Scientist: The target is a restriction endonuclease from Roseomonas acroporae.

Target sequence: MDAATFLAVLRKLRRHPGPAGPAPHKPLMLLYALVQLRQHGRHRIGYRDADRVVGSLLARNASAGTRARVADPFLRLETDGIWQVELADRVEVLDGGGNGRPAILARLDPQAGFSDPILALLRHCPALVDEAINQLLDDNFPQDGHSAIITALGTDGAAG

Starting binder sequence: MSYKEIYENYIKSLREKFPNADPKKFEEIEKALKESPKKGAKLMAEFAIELGVDPEDLYWSLDP

Computed backbone of the complex, before any changes:
Amino acid sequence: MDAATFLAVLRKLRRHPGPAGPAPHKPLMLLYALVQLRQHGRHRIGYRDADRVVGSLLARNASAGTRARVADPFLRLETDGIWQVELADRVEVLDGGGNGRPAILARLDPQAGFSDPILALLRHCPALVDEAINQLLDDNFPQDGHSAIITALGTDGAAG
Amino acid sequence: MSYKEIYENYIKSLREKFPNADPKKFEEIEKALKESPKKGAKLMAEFAIELGVDPEDLYWSLDP
């Protein structure tokens, strides 16, 4: 997958509908992974850290009828073809409706991040990291909130 | 399957579950989806909530 195709995938993410349009959950999760990669060199993020960091941003911006949960974007980004969750058994982490089970994910604390081909692309094209961040912010969030989002996502959540 | 196809299936599922719901609402959503995914998804989620449907749960049932 080349850079142009990767950026196009980020505009066609499979996202549930929400009160402000397609839900911001996957964009925020991807932004977290990109910011952690850029600022800390982390290729993987843990579920507990993602739940705390991304979940807090979702909770601050939650609308009626929208849940501030990260279980589904953490797991379901794999269906967009750019993400990998390191799990031995996916059946355990899904309920009967195919939704992520937050209590089990919190217990297992699996790692996730860009798939190996995408990580190789981002390593080869460091400017693409910044392009992806800017595109995700511009497409999904008001400009006046971009700095606060990046600051929150840059927190070293592994310090605990 | 593209997210556009899943959104079309989403509208179809709401029509099937709520045959007595206002047909003008469905027409409004379909028109908005043609204009932009953002506008259409917003109206679709609002209508699902009005009908008592969890917008997130319905979507994931259609996007395995």
């Amino acid at each position: 997958m080349d850079a142009a195709t990767f950026l196009a995938v980020l505009r066609k993410l499979r996202r549930h509908p929400g009160p402000a349009g397609p839900a911001p959950h996957k964009p925020l999760m991807l932004l977290y992974a990109l910011v952690q990669l850029r600022q800390h060199g982390r290729h993987r993020i843990g579920y507990r850290d993602a739940d705390r960091v991304v979940g807090s941003l979702l909770a601050r911006n939650a609308s009626a009828g929208t849940r501030a949960r990260v279980a589904d974007p953490f797991l379901r980004l794999e269906t967009d073809g750019i993400w990998q969750v390191e799990l031995a058994d996916r059946v355990e982490v899904l309920d009967g409706g195919g939704n992520g089970r937050p209590a089990i994910l919190a217990r297992l604390d699996p790692q996730a991040g860009f798939s190996d081909p995408i990580l190789a692309l981002l390593r080869h094209c460091p400017a693409l990291v910044d392009e992806a961040i800017n595109q995700l912010l511009d497409d999904n969030f008001p400009q006046d909130g971009h700095s606060a989002i990046i600051t929150a996502l840059g927190t070293d959540g592994a310090a605990g | 399957m593209s997210y556009k196809e899943i959104y079309e299936n989403y509208i179809k599922s709401l029509r099937e579950k709520f045959p007595n719901a206002d047909p003008k609402k469905f027409e409004e959503i379909e028109k908005a989806l043609k204009e932009s995914p953002k506008k259409g998804a917003k109206l679709m989620a609002e209508f699902a909530i009005e009908l008592g449907v969890d917008p997130e749960d319905l979507y994931w049932s259609l996007d395995p």

All structures and binding outcomes here are computed rather than measured.

The first step is K38E/K42P/P64L. Binder K38 and K42 graze the target's G18–P22 loop, while binder P64 brushes target R14, R76 and T79. True or false: these mutations would favor binding.

Colleague: False; they are predicted to disfavor it strongly. No reliable binding pose emerges, so the cause is unclear.

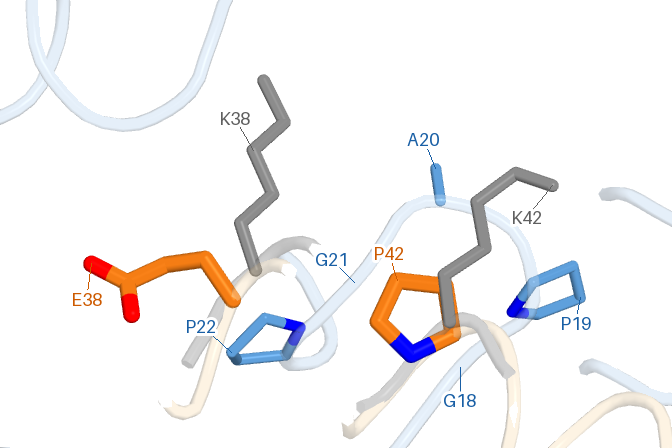
K38E/K42P overlaid on the earlier pose near target G18–P22, with old side chains gray, new ones orange and target residues blue. Each close-up shows one of several predicted models, with close polar atoms joined by dashes; the text counts only contacts that most of the models share.

Scientist: What is your verdict on K38E/K42E/I49E/L51K: help, hindrance or neither? Besides those same lysines, it replaces I49, which grazes target A64 and G65, and L51, which has no lasting contact.

Colleague: A large predicted hindrance. Binder E38 makes a backbone hydrogen bond with target P19, but the other new residues find no steady partner. The binder shifts, gaining some packing while losing that of Y3 and I6 on target R14 and Y7's bond to target R15. Those losses may outweigh the gains.

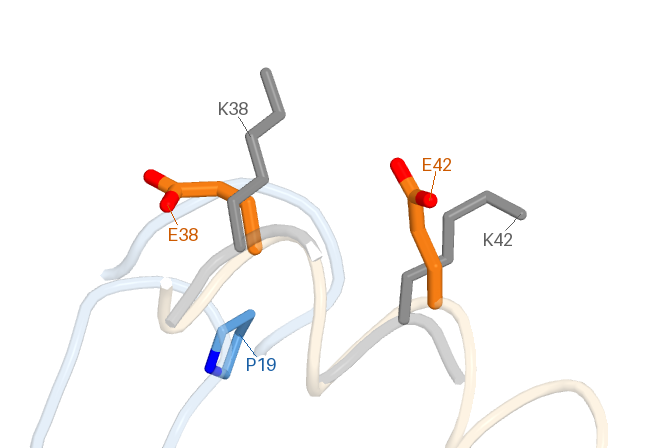
K38E/K42E near target P19, with the old binder overlaid on the new pose.

Scientist: Binder A41, in helix 3, rests against target P17, G21 and P22. Does A41R reduce binding?

Colleague: Yes, predicted binding falls sharply, with no dependable pose. Arginine is probably too large for a spot so close to the loop.

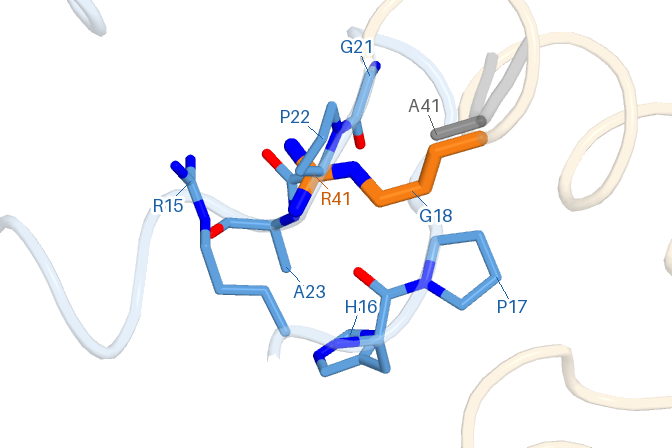
A41R overlaid on the earlier pose near target P17, G21 and P22.

Scientist: Binder Y3 touches target K12 and R14, binder Y59 lies along target R15–P17, and binder P64 makes only glancing contact. True or false: Y3N/Y59F/P64L would favor binding.

Colleague: False; modelled binding is much worse. Without a credible pose, no single mutation can be blamed.

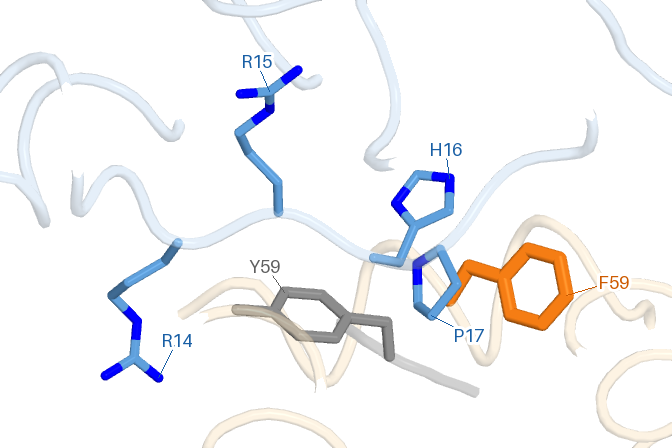
Y59F beside target R14–P17.

Scientist: And your verdict on K42L alone, replacing the lysine that skims target G18, P19 and G21?

Colleague: A major hindrance in the prediction, leaving the binder's placement uncertain. The lysine's light contacts don't explain so large an effect.

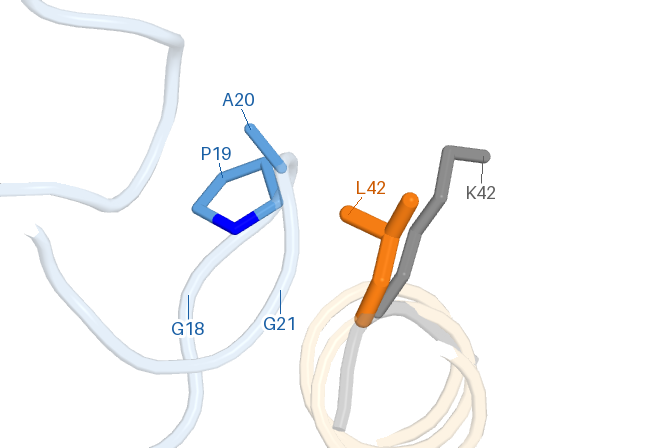
K42L overlaid on the earlier pose beside target G18–G21.

Scientist: Binder P37, in helix 3, just reaches target P22. Does P37D reduce binding?

Colleague: No, it increases predicted binding, and this becomes the incumbent, the best design so far. D37 still only grazes target P22, while binder I6 and W60 lose packing on target R14 and D72, respectively. The contacts don't explain the gain, though aspartate may suit the beginning of a helix.

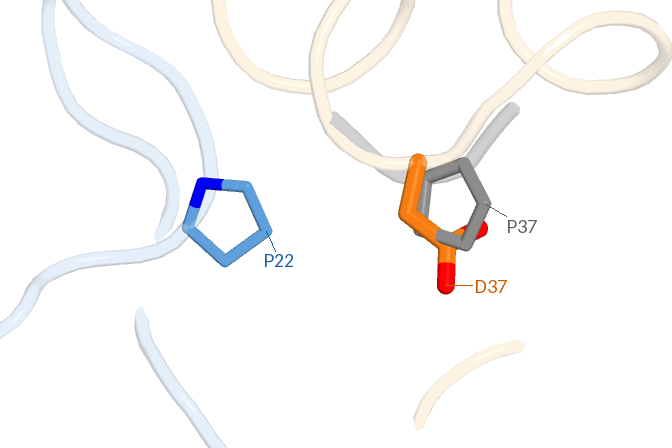
P37D beside target P22.

Scientist: Next is Y3W/K38T/D54Y/Y59L. Binder Y3, K38 and Y59 meet the target's K12–P22 stretch, and binder loop residue D54 forms a salt bridge with target R67. True or false: relative to the incumbent, this would favor binding.

Colleague: False; it is expected to disfavor binding heavily, and no clear pose appears. Losing the salt bridge or the ring at 59 could contribute.

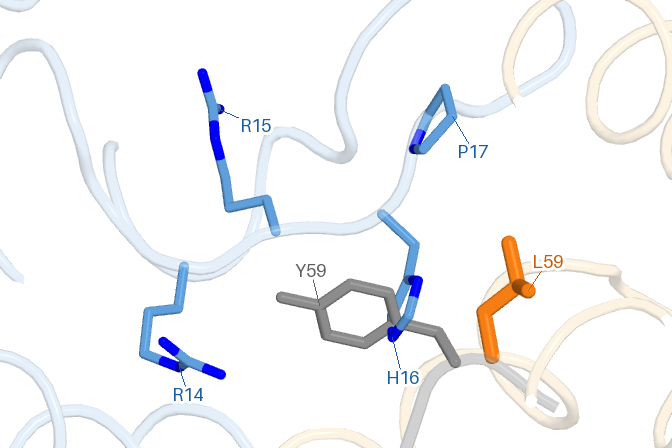
Y59L beside target R14–P17.

Scientist: How do you judge Y3V/Y10W/P55Y/D57Y? Binder Y3 meets target K12 and R14. Binder Y10 rests on target P17, which binder P55 grazes, and binder D57 pairs with target R67.

Colleague: A severe computed hindrance, without a trustworthy pose. Crowding around target P17 and the lost charge pair are both plausible causes.

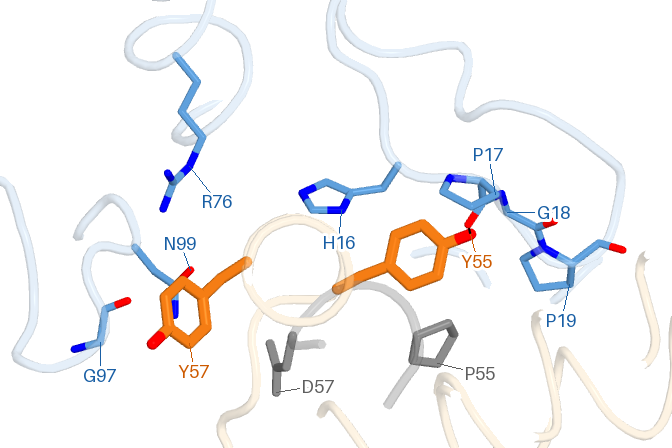
D57Y/P55Y with target H16–P19, R76, G97 and N99.

Scientist: Y3N/Y10F/S36N changes those same helix 1 tyrosines, plus a loop serine with no regular target contact. Does it reduce binding?

Colleague: No, predicted binding improves, and all three mutations join the incumbent. Binder N3 lies against target R14 and hydrogen-bonds to the target's R15 backbone, while F10 stays on target P17. Binder Y7 also reaches that proline, and binder Y59 bonds to the same backbone. A closer fit to the loop may be responsible, but no mutation is isolated.

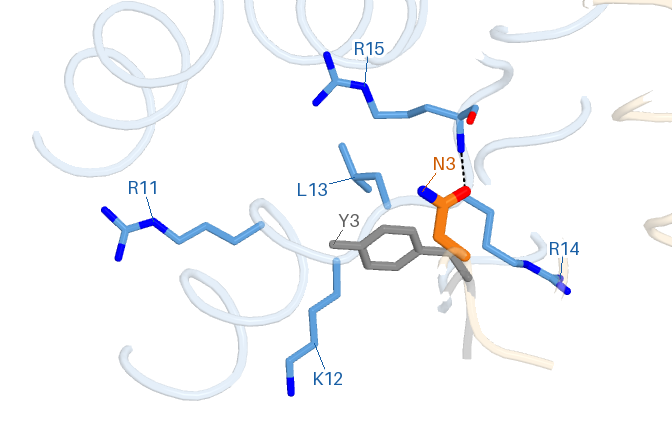
Y3N beside target R11–R15.

Scientist: True or false: N3Y/D37E/G40I/D63N would favor binding. Binder N3 holds target R14 and R15, D37 brushes target P22, G40 has no steady target partner, and D63 forms a salt bridge with target R14.

Colleague: False; the prediction is far poorer, with no settled pose. Neutralizing binder D63 could hurt, as could adding bulk at 40 in helix 3.

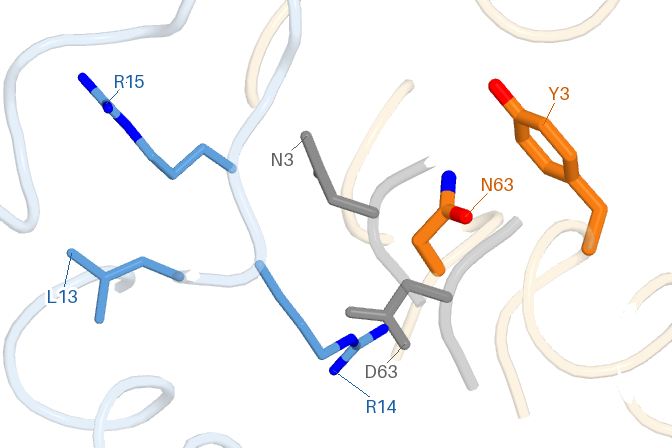
D63N/N3Y beside target L13–R15.

Scientist: What about A41Y, where the alanine still sits against target P17, G21 and P22: help, hindrance or neither?

Colleague: A large hindrance, as modelled. Tyrosine keeps those contacts and adds target H16. Despite other new contacts, binder N3 and Y7 lose their bonds to the target's R15 backbone, and Y7 leaves target P17. Together with A41R, this suggests that bulk here spoils the loop's fit.

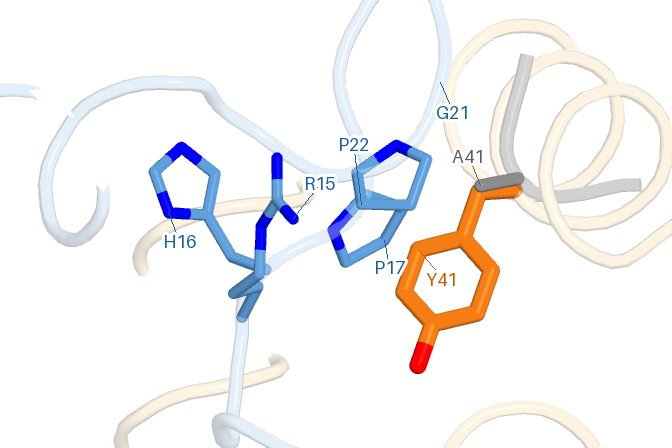
A41Y among target R15–P17, G21 and P22.

Scientist: Binder Y7 and Y59 both touch target P17 and bond to the target's R15 backbone, while binder D54 pairs with target R67. Does Y7K/D54N/Y59F reduce binding?

Colleague: Yes, greatly, according to the prediction, and the pose is unresolved. Removing hydrogen-bonding hydroxyls, a ring and a charge together may cost too much.

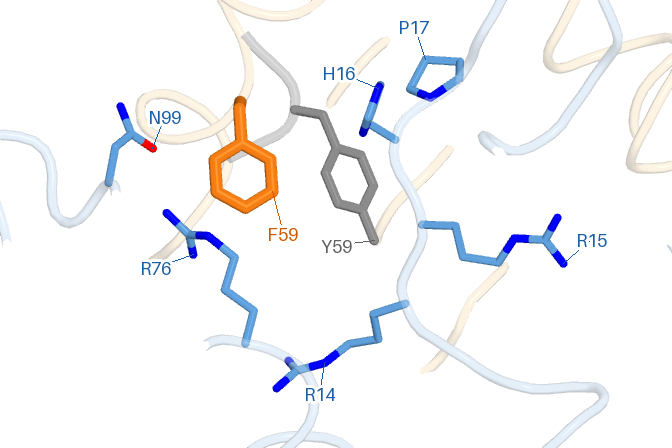
Y59F overlaid on the earlier pose near target R14–P17, R76 and N99.

Scientist: Now K38E/K42P/I49V/Y59F. Binder K38 touches target P22 and bonds to the target's D139 backbone. K42 meets target P19, I49 grazes target G65, and Y59 lines target R14–P17. True or false: this would favor binding.

Colleague: True, by the prediction, and it becomes the incumbent. E38 keeps target P22, P42 covers target P19–G21, and V49 still grazes target G65. F59 retains its packing without the hydrogen bond. Binder Y7, D57 and D63 gain contacts with target H16, N99 and R76, respectively. Proline may fit the loop more snugly, yet K38E/K42P and Y59F both appear in losing steps, so context seems to matter.

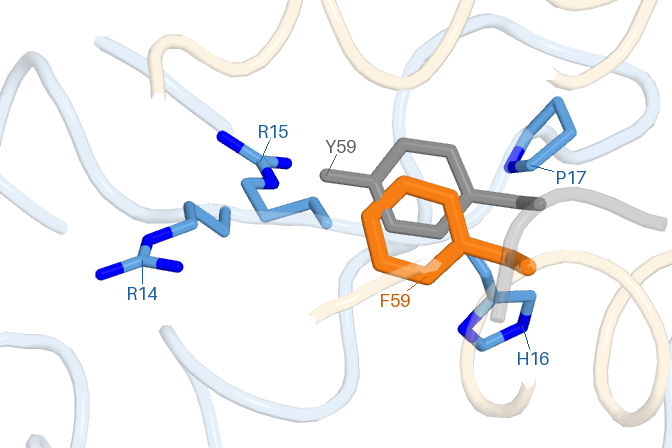
Y59F beside target R14–P17.

Scientist: Your verdict on N3Y/D37P/P42K/F59Y? It restores starting residues at positions now touching the target's R14–P22 loop.

Colleague: A substantial predicted hindrance. Y59 regains its bond to target R15, but Y3 moves to target L13 and P22, K42 keeps only target P19, and P37 loses touch. Binder I6 leaves target R14, and D57 leaves target N99. The damage may be spread over several sites.

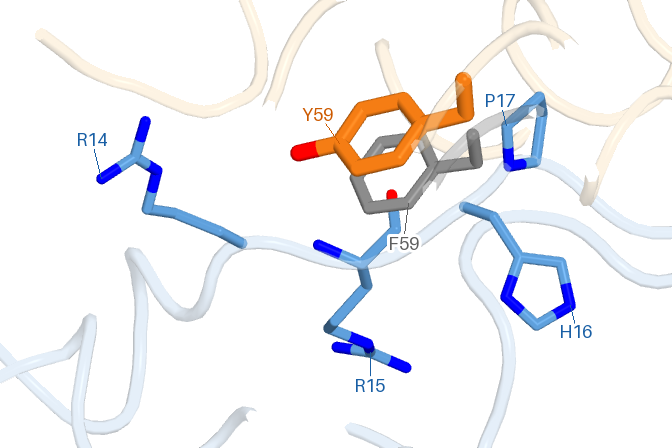
F59Y beside target R14–P17.

Scientist: Binder S61, in helix 4, lightly touches target G97. Does S61W reduce binding?

Colleague: Yes, it reduces expected binding. Tryptophan settles against target G97, but binder D57 loses target N99 and binder D63 loses its salt bridge to target R76. The large ring may displace more useful interactions.

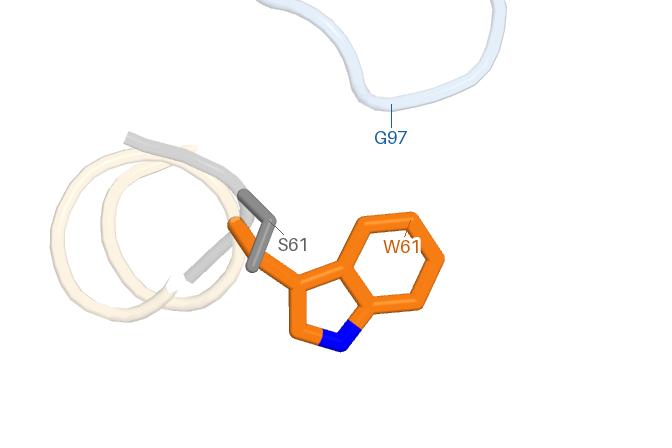
S61W beside target G97.

Scientist: Consider M1K/E38M/D57N/W60D. Binder M1's backbone bonds to target R14, and E38 touches target P22. D57 engages target R67, R69 and N99, while W60 lies against target K26, D72 and R76. True or false: this would favor binding.

Colleague: False; computed binding is far worse, with no convincing pose. Likely costs include the lost salt bridges at 57 and swapping a broad ring for an acid near target D72.

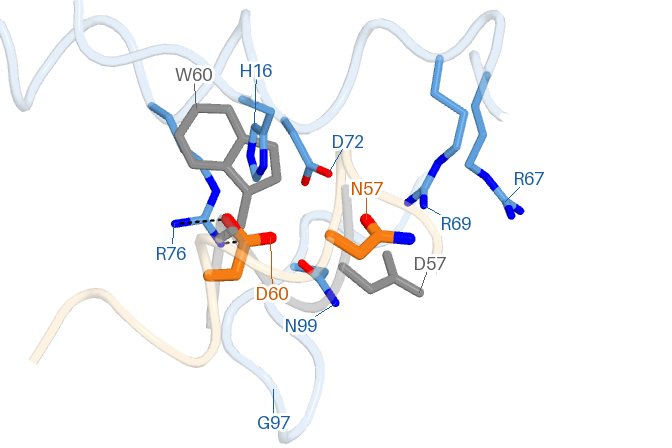
W60D/D57N with target H16, R67, R69, D72, R76, G97 and N99.

Scientist: Binder F59 lies along target R14–P17. Is F59Y alone a help, a hindrance or neither?

Colleague: A large predicted hindrance, and the binder cannot be placed reliably. Only a hydroxyl is added. Since earlier incumbents accommodate tyrosine, the preference for phenylalanine probably depends on the surrounding mutations.

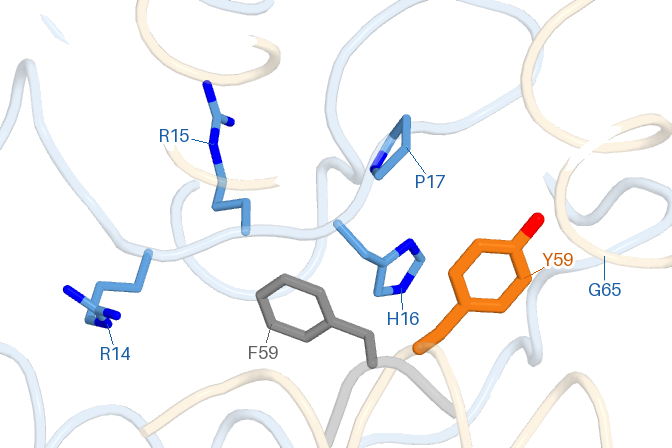
F59Y with target R14–P17 and G65.

Scientist: Which design is best overall?

Colleague: The one carrying Y3N/Y10F/S36N/P37D/K38E/K42P/I49V/Y59F. It is predicted to bind far better than the start, with a confidently modelled interface.

Final binder sequence: MSNKEIYENFIKSLREKFPNADPKKFEEIEKALKENDEKGAPLMAEFAVELGVDPEDLFWSLDP

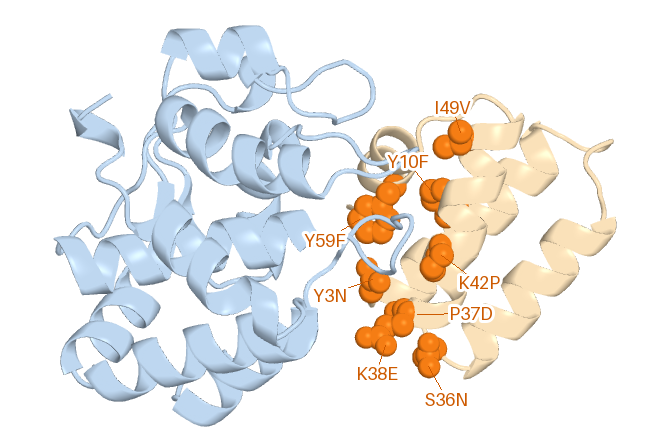
The final complex, with the target pale blue, the binder pale orange and side chains that differ from the start as orange spheres.

Scientist: What does this target want from a binder?

Colleague: The predictions favor a close fit around the target's R14–P22 loop. Its P17 is surrounded by the binder's aromatic Y7, F10 and F59, along with M44 and the small A41 and A45. Binder N3 and Y7 supply hydrogen bonds to the target's R15 backbone, and a compact proline at 42 lies against target P19–G21.

The target's arginines appear to call for acids: binder D54, E56 and D57 facing target R67 and R69, and binder D63 facing target R14 and R76. Binder W60 adds a broad ring against target K26, D72 and R76. These roles rest on modelled contacts and combined mutations.

Single mutations give firmer guidance. The predictions favor aspartate over proline at 37, and argue against bulk at 41, leucine at 42, tryptophan at 61 and, in the final design, tyrosine at 59.